The starting design is a nanobody (VHH) with no well-defined place on its target, an antitoxin SocA-like Panacea domain-containing protein from Alphaproteobacteria. All structures and binding effects here are computed, and none is measured.

Target: MAAWSAEIANEFIRRAAAENRALTQMQLQKLVYIAHGWNLAINGEKLTHDDPQAWDYGPVYRDLWEALRAYGRAPVTREIRNGEYLPGVLDDETAGAPARARLGEDEQAIIDRVYQNYGRFHAFKLSALTHEPDTPWTQVYGEGSGRFHEINPEKIRQYFLDLAARQAA

Starting nanobody: EVQLQASGGGLVQPGGSLRLSCAASGITISGYAMSWYRQAPGKQREVVATIGIFGATNYQDSVEGRFTISRDMAKNTVYLQMNSLKPEDTAVYFCNALTISENFPSYWGQGTQVTVSS

The predicted pose of the binder on its target:
């Protein structure tokens, strides 16, 4: 079942905190996007309910960006609370609690593997999967005409399937 | 040793049908996302259909409504039913198995030729 981008970001924030590390917003944006892509490729369904948008420097989840904007470039030091992003405001009973998704074992396995494979990379190394030529971002952004448009899940799924295919064992 | 054996290709007239099979050994397909790819001469290999670990199916826009991916767990086999075939469907077709282990490894089968010509 899909979750909001802020809830998936919290999954990464917690994993980093368990290792005494903090991630920046840019790392979180890319990790959430990458997890969404692998979930589409392997489980066949969206991980994030909200679609990423084509911004000038890569795919961005708008509501996640708003929730984390106060950090600027500094590391994110705590989990996002339900009242701190627009979809979370709709749940008054949990408004002050950390945003938490109800994830099955299959979604958790994707997030675990993504964190293991990508969680220690600086944001610029992550950009090759999210922002470089021949990515879903490029197909939507164009030369700027697609700025702020949502990136279609089918384009993302095809990209990650093709990426896996090039890494054949 | 993982092996994926694709078969069922052939020559067919436009509007015809073919059924491709991909028999797997060395893996159990229920633990893998199974995909069909195709590659036309001089073109890049592209995914046309995928069935996820829990059975969700996804199709390339150009084949949706015409192609159906399915699997038979007892035979450890994935199928691609191809209906209303067009000349642009002419390609070598490959099956692929992908799982959520370290580095997201995938495995390729040998291809089977599909030719659609009038």

Numbering runs sequentially along each chain, without an antibody numbering scheme. Every mutation is in the nanobody, and each variant is compared with the template, meaning the best design so far.

## Variant 1: positions 54 and 58

Following mutation to tryptophan in place of Phe54 and leucine in place of Asn58, predicted binding is reduced. CDR2 gains a larger ring and loses a polar amide, but neither design settles on the target, so no contacts explain the drop. The starting design remains the template.

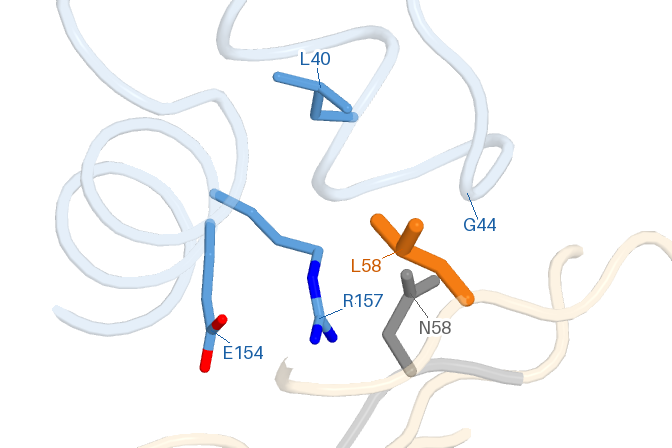
Leucine in place of Asn58, with the old side chain gray, the new one orange, and target Leu40, Gly44, Glu154 and Arg157 blue. Dashes in these pictures mark polar contacts in a single prediction; some don't hold up in repeat predictions, and the text doesn't count them.

## Variant 2: positions 98 and 106

If tyrosine in place of Leu98 and isoleucine in place of Ser106 are introduced, binding is expected to weaken. Both add bulk to CDR3, but there is still no reliable pose to interpret. Neither is kept.

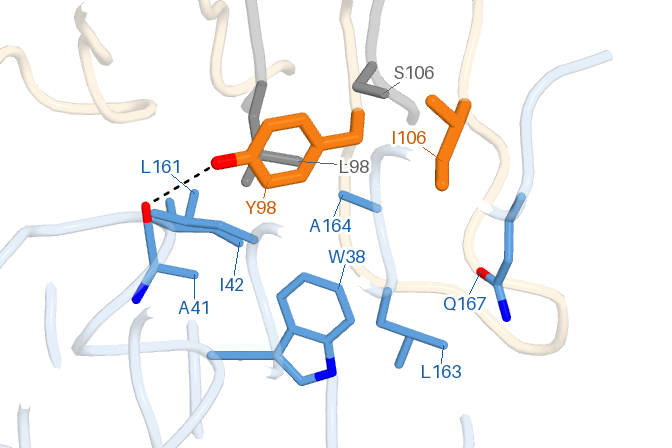
Tyrosine in place of Leu98 and isoleucine in place of Ser106, with target Trp38, Ile42, Leu161 and Ala164.

## Variant 3: positions 53 and 102

All told, the variant with valine in place of Ile53 and glycine in place of Glu102 is predicted to bind far more strongly. A defined pose appears. In CDR2, Val53 rests against target Ile42 and forms a backbone-to-backbone hydrogen bond with it, while in CDR3 the backbone of Gly102 bonds to target Asn117.

A shorter side chain and a flexible glycine may let the loops lie closer to the target's helices, though the credit cannot be divided between them. This becomes the template.

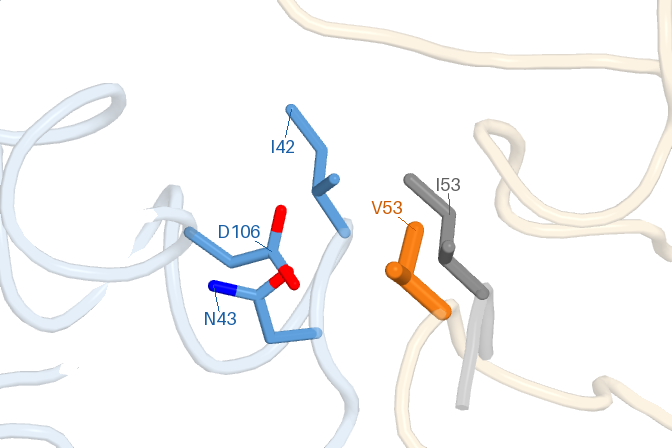
Valine in place of Ile53, with target Ile42, Asn43 and Asp106.

## Variant 4: positions 99 and 104

Binding under tryptophan in place of both Thr99 and Phe104 is predicted to be severely impaired. In the template, Thr99 only grazes target Ile42, while Phe104 nestles against target Trp38, Ile42, Arg113 and Val114. The variant loses its defined pose, perhaps because this largely hydrophobic patch cannot accommodate both indole rings. The template stands.

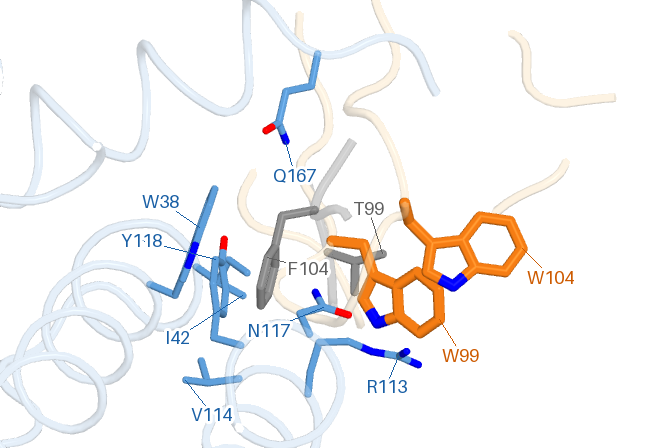
Tryptophan in place of Thr99 and Phe104, laid onto the template's pose, with target Trp38, Ile42, Arg113 and Val114.

## Variant 5: position 101

Following mutation to glutamate in place of Ser101, predicted binding is essentially unaltered. Serine brushes target Arg113, and glutamate forms a salt bridge with it. An exposed ion pair often gains little over the same charges in water, which may apply here. Serine stays.

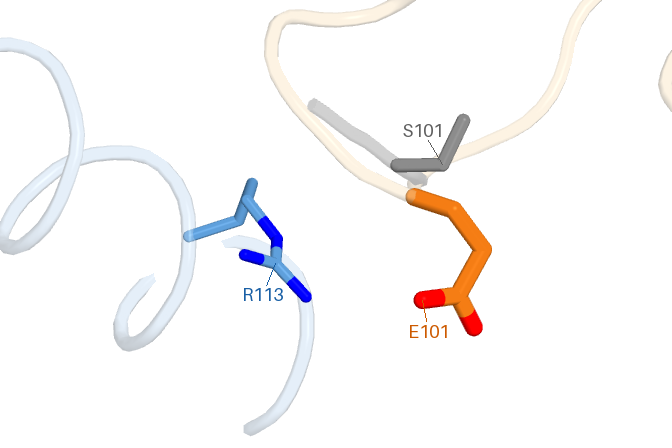
Glutamate in place of Ser101, with target Arg113.

## Variant 6: positions 35 and 100

If aspartate in place of Ser35 and phenylalanine in place of Ile100 are introduced, binding is expected to weaken sharply. Ser35 in CDR1 lightly touches target Leu161, and Ile100 lies against target Ala109, Ile110 and Arg113. The variant has no dependable pose. Either a charge beside leucine or an oversized ring against the helix could be responsible, and both are discarded.

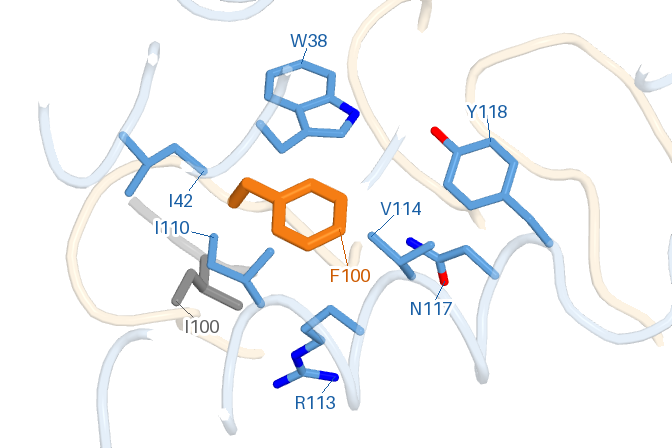
Phenylalanine in place of Ile100, with target Trp38, Ile42, Ile110 and Arg113.

## Variant 7: positions 101 and 104

All told, the variant with arginine in place of Ser101 and leucine in place of Phe104 is predicted to bind about as well as the template. Arg101 forms a salt bridge with target Asp106 and leans on target Ala109. Leu104 retains only target Arg113 from the patch that phenylalanine covers.

Elsewhere, the backbone bond from Gly102 switches from target Asn117 to Arg113, Phe54 gains one to target Asn43, and Pro105 and Ser106 lose contacts near the target's C-terminus. Gains and losses may cancel. The template is unchanged.

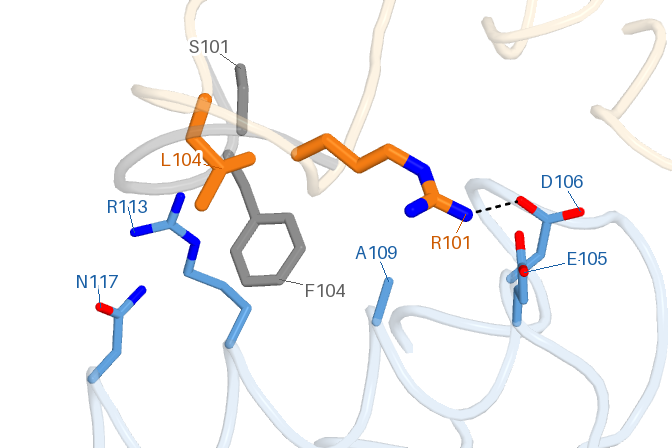
Arginine in place of Ser101 and leucine in place of Phe104, with the old binder laid onto the new pose, near target Asp106, Ala109 and Arg113.

## Variant 8: positions 103 and 106

Binding under serine in place of Asn103 and proline in place of Ser106 is predicted to be badly impaired. Asn103 only skims target Asn117 and Gln167, but Ser106 hydrogen-bonds to the backbone of target Ala164. Proline cannot donate a hydrogen bond and constrains the loop, which might explain why the pose dissolves, although the other mutation may contribute. Neither is retained.

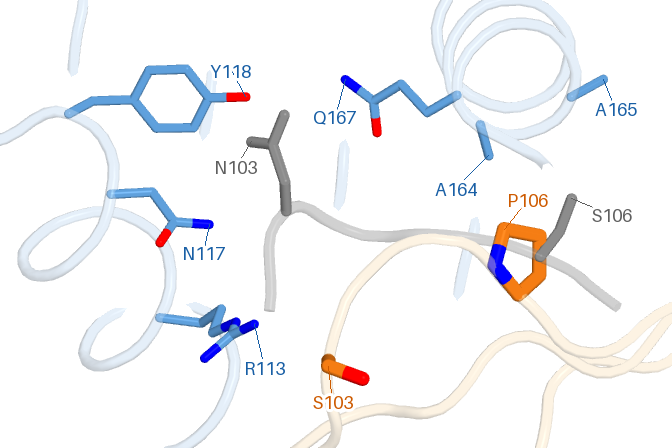
Serine in place of Asn103 and proline in place of Ser106, with target Asn117, Ala164 and Gln167.

## Variant 9: positions 98 and 107

Following mutation to arginine in place of Leu98 and isoleucine in place of Tyr107, predicted binding is greatly reduced. Leu98 sits among target Ala41, Ile42 and Ala164, and Tyr107 lies against target Ala169. No clear pose survives. A charge in leucine's nonpolar surroundings is a plausible cause, but it is not tested alone. The template stays.

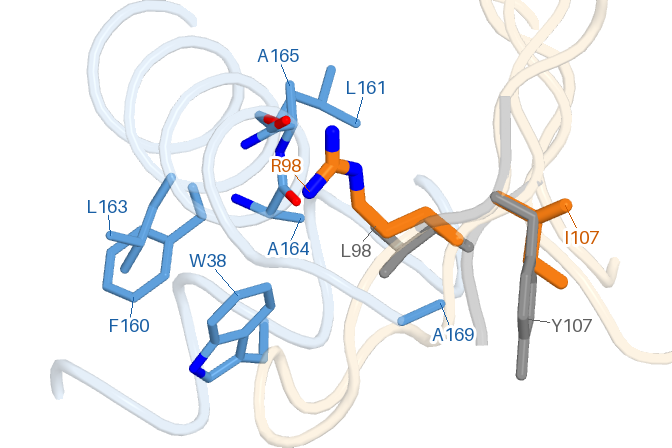
Arginine in place of Leu98 and isoleucine in place of Tyr107, laid onto the template's pose, with target Trp38, Leu161, Ala164 and Ala169.

## Variant 10: positions 35 and 98

If alanine in place of Ser35 and asparagine in place of Leu98 are introduced, binding is expected to fall steeply. The pose again becomes uncertain. Ser35 has only marginal contact with target Leu161, so suspicion falls mainly on the polar amide replacing leucine beside target Ala41, Ile42 and Ala164. Both mutations are dropped.

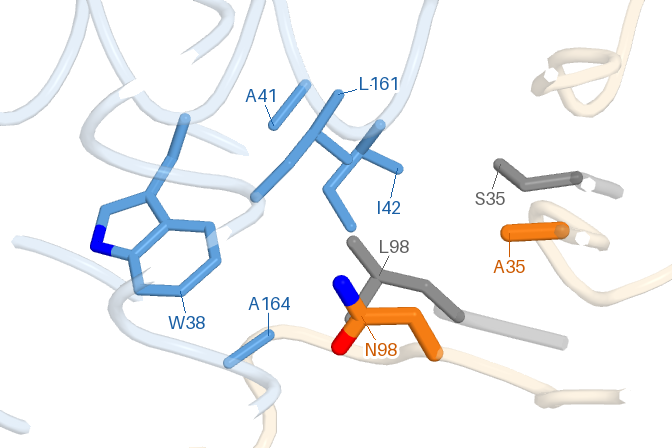
Alanine in place of Ser35 and asparagine in place of Leu98, with target Ala41, Ile42, Leu161 and Ala164.

## Variant 11: positions 54 and 100

All told, the variant with asparagine in place of both Phe54 and Ile100 is predicted to bind more strongly. Phe54 lies across target Asn43, Glu45, Asp106 and Glu107, a polar, acidic surface that probably suits an amide better than a greasy ring. Asn54 touches just target Asn43, and nearby Asn58 gains a hydrogen bond to the backbone of target Gly44.

Asn100 keeps isoleucine's neighbors, adds target Ile42 and bonds to the backbone of target Ala109. Either mutation could be helping, and both enter the template.

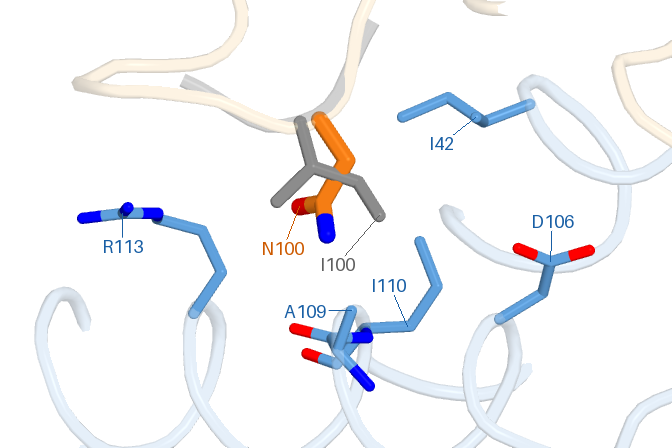
Asparagine in place of Ile100, with target Ile42, Ala109, Ile110 and Arg113.

## Variant 12: position 98

Binding under asparagine in place of Leu98, this time alone, is predicted to be severely impaired. Giving up leucine's fit against target Ala41, Ile42 and Ala164 is enough to lose the pose. Since the residues are similar in size, the likely problem is polarity: the amide sheds water and finds mostly nonpolar neighbors. Leucine stays.

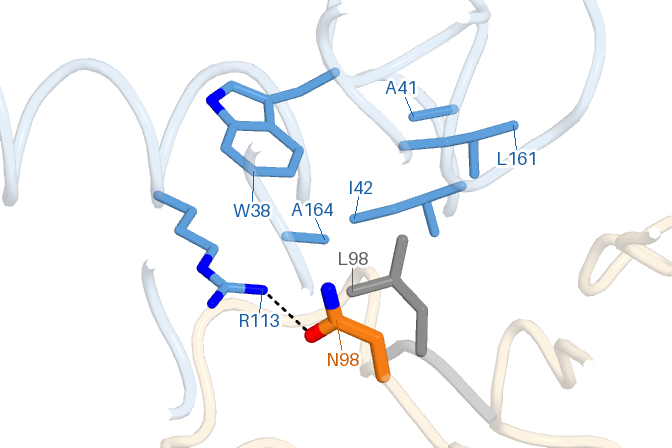
Asparagine in place of Leu98, with target Trp38, Ala41, Ile42 and Ala164.

## Variant 13: positions 100 and 101

Following mutation to isoleucine in place of Asn100 and glutamate in place of Ser101, predicted binding is enhanced. The restored Ile100 covers the same target residues as asparagine, trading the bond to target Ala109 for one from its own backbone to target Arg113. Glu101, like serine, only brushes that arginine. Asn103 gains a hydrogen bond to target Asn117 and loses a backbone bond to target Gln167.

This becomes the template. It differs from variant 5 only by Asn54 and fares better, which supports asparagine there.

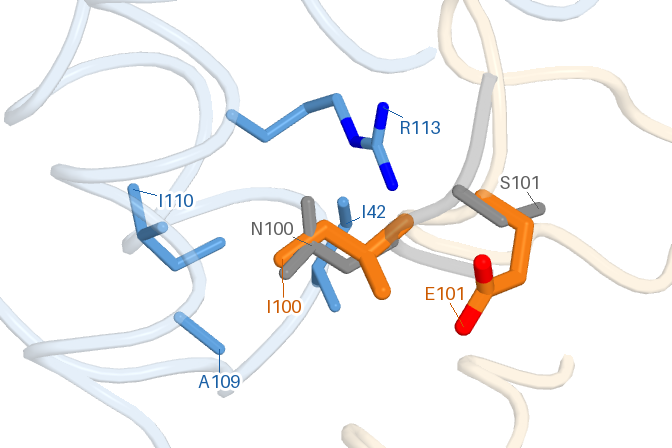
Isoleucine in place of Asn100 and glutamate in place of Ser101, with target Ile42, Ala109, Ile110 and Arg113.

## Variant 14: positions 52 and 54

If tyrosine in place of Gly52 and valine in place of Asn54 are introduced, binding is expected to weaken greatly. Tyr52 presses against target Ile42, Asn43 and Gly44, which glycine scarcely reaches, and bonds to target Arg157 and the backbone of target Leu40.

However, Val54 loses asparagine's contact with target Asn43, Val53 loses its backbone bond to target Ile42, and Ala56 and Asn58 let go of target Gly44. The ring may be wedging CDR2 away, so that its new contacts come at the expense of its neighbors. Neither mutation is kept.

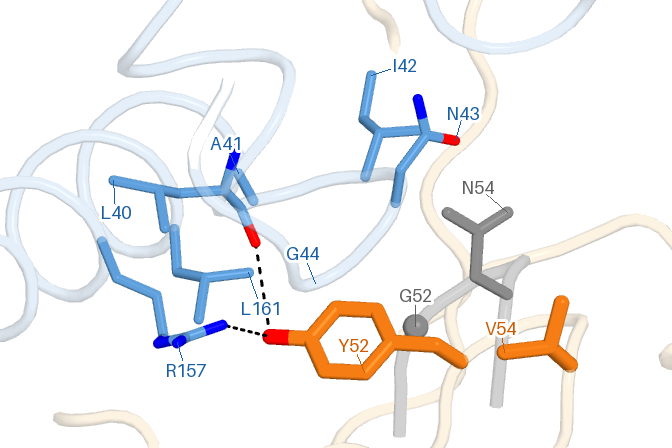
Tyrosine in place of Gly52 and valine in place of Asn54, with target Leu40, Ile42, Asn43, Gly44 and Arg157.

## Variant 15: positions 96 and 106

All told, the variant with valine in place of Asn96 and methionine in place of Ser106 is predicted to bind more weakly. Position 96 makes no lasting target contact either way. Met106 lies against target Ala164 and Ala165 but gives up serine's hydrogen bonds to the backbone of target Ala164 and Ala169. Asn103 also loses its bond to target Asn117, and Trp108 leaves target Ala165. The added hydrophobic contact seems a poor exchange, and the template holds.

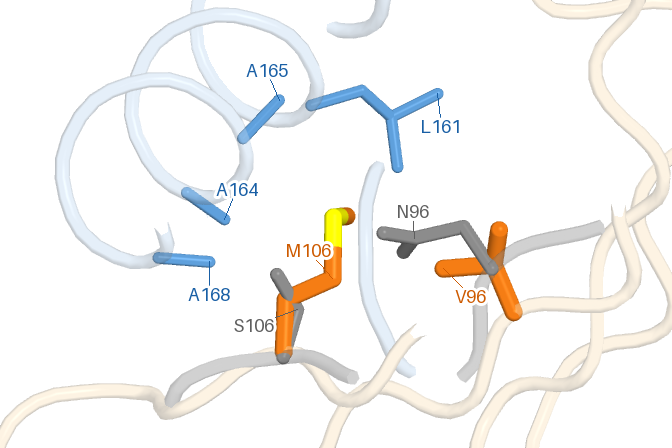
Valine in place of Asn96 and methionine in place of Ser106, with target Leu161, Ala164 and Ala165.

## Variant 16: positions 33 and 107

Binding under valine in place of Ala33 and tryptophan in place of Tyr107 is predicted to be heavily impaired. Val33 in CDR1 still meets target Ile42, while Trp107 only skims target Ala168 and Ala169, without tyrosine's firmer contact with the latter. Asn58 loses a bond to target Arg157, and Leu98 loses target Ala41. Extra bulk at either site may shift the binder. Both mutations are discarded.

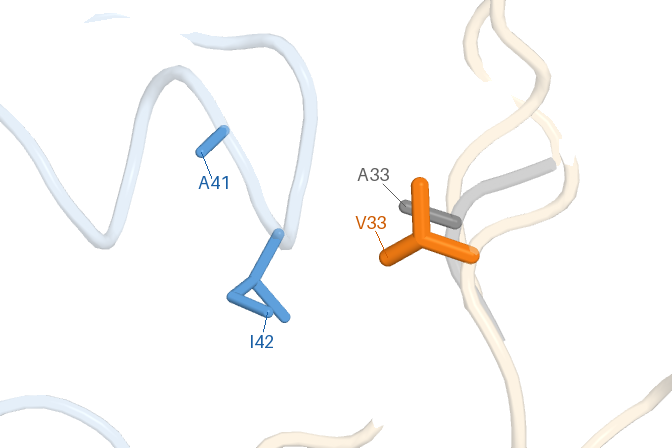
Valine in place of Ala33, with target Ala41 and Ile42.

## Variant 17: positions 54 and 100

Following mutation to phenylalanine in place of Asn54 and proline in place of Ile100, predicted binding is sharply reduced. The ring returns to the acidic patch of target Glu45, Asp106 and Glu107, and Asn58 loses its bond to target Gly44. Pro100 keeps target Ile42 and Ile110 but loses Ala109 and Arg113, including the backbone bond.

Asn103 and Phe104 gain backbone bonds to target Gln167, apparently too little to compensate. Both mutations may be costly, and the template stays.

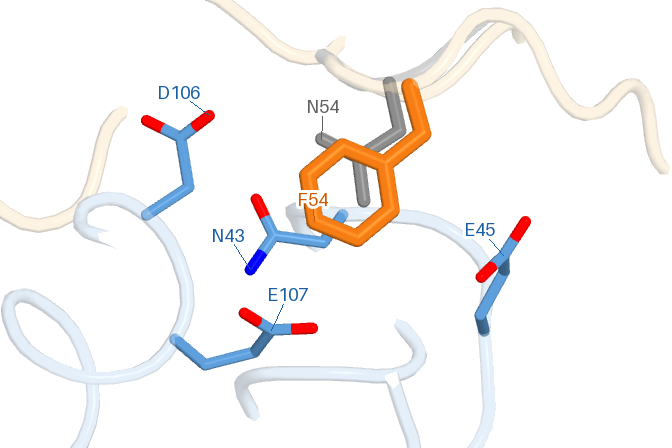
Phenylalanine in place of Asn54, with target Asn43, Glu45, Asp106 and Glu107.

## Variant 18: position 105

If glutamate in place of Pro105 is introduced, binding is expected to improve. Neither residue holds a steady contact with the target, and the gain appears elsewhere, as a hydrogen bond from framework Tyr37 to target Asp162. Removing proline may relax CDR3, but the contacts do not establish a mechanism. The mutation is kept.

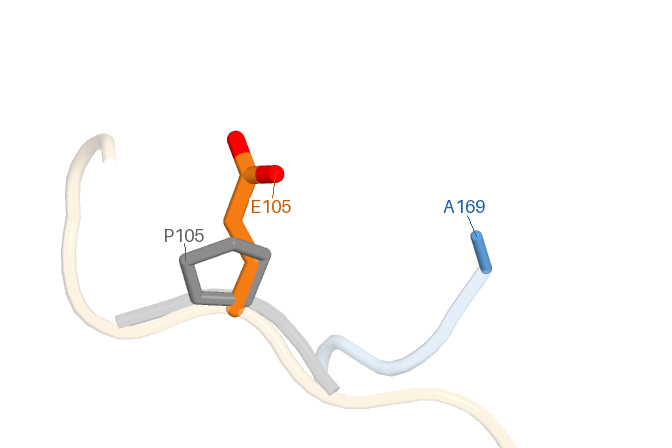
Glutamate in place of Pro105, with target Ala169.

## The resulting design

Variant 18 is the best overall, with a confidently modelled interface and far stronger predicted binding than the start. It carries Val53, Asn54, Glu101, Gly102 and Glu105.

Its sequence: EVQLQASGGGLVQPGGSLRLSCAASGITISGYAMSWYRQAPGKQREVVATIGVNGATNYQDSVEGRFTISRDMAKNTVYLQMNSLKPEDTAVYFCNALTIEGNFESYWGQGTQVTVSS

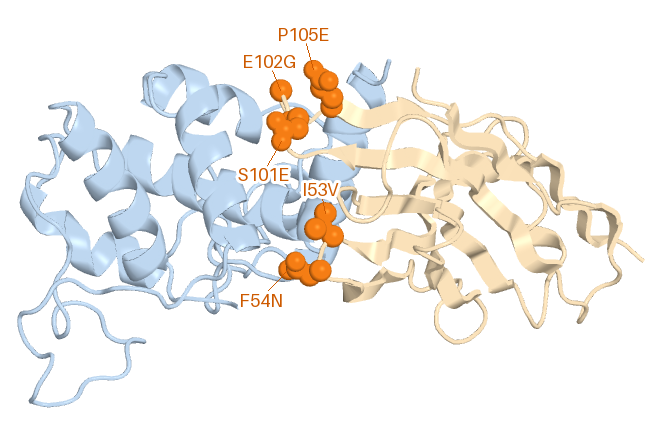
The whole complex, with the target pale blue, the binder pale orange and the side chains that differ from the start as orange spheres.

The predictions favor a hydrophobic center built around target Ile42, which the binder's Ala33, Val53, Leu98, Ile100 and Phe104 all touch. Leu98 has the most direct support, since asparagine alone there undoes the pose. Position 100 accommodates isoleucine or asparagine, and phenylalanine at 104 covers target Trp38 and Val114, though leucine is tolerated alongside Arg101.

Around that center, they favor small or polar side chains that leave room for hydrogen bonds. In CDR2, that means Gly52, Asn54 by the acidic patch, and Asn58 reaching target Gly44 and Arg157. In CDR3, it means Gly102 and Asn103 at target Asn117, and Ser106 along the target's C-terminal backbone, with framework Tyr37 and Trp108 holding the target's last helix. Glu101 pairs with target Arg113 in this design, but the position appears permissive, and glutamate is preferred to proline at 105.

The predictions argue against polar residues at 98 and phenylalanine at 54. More tentatively, because these mutations come in pairs, they also disfavor proline at 100 or 106 and extra bulk at 33, 52, 99, 100, 104 or 107.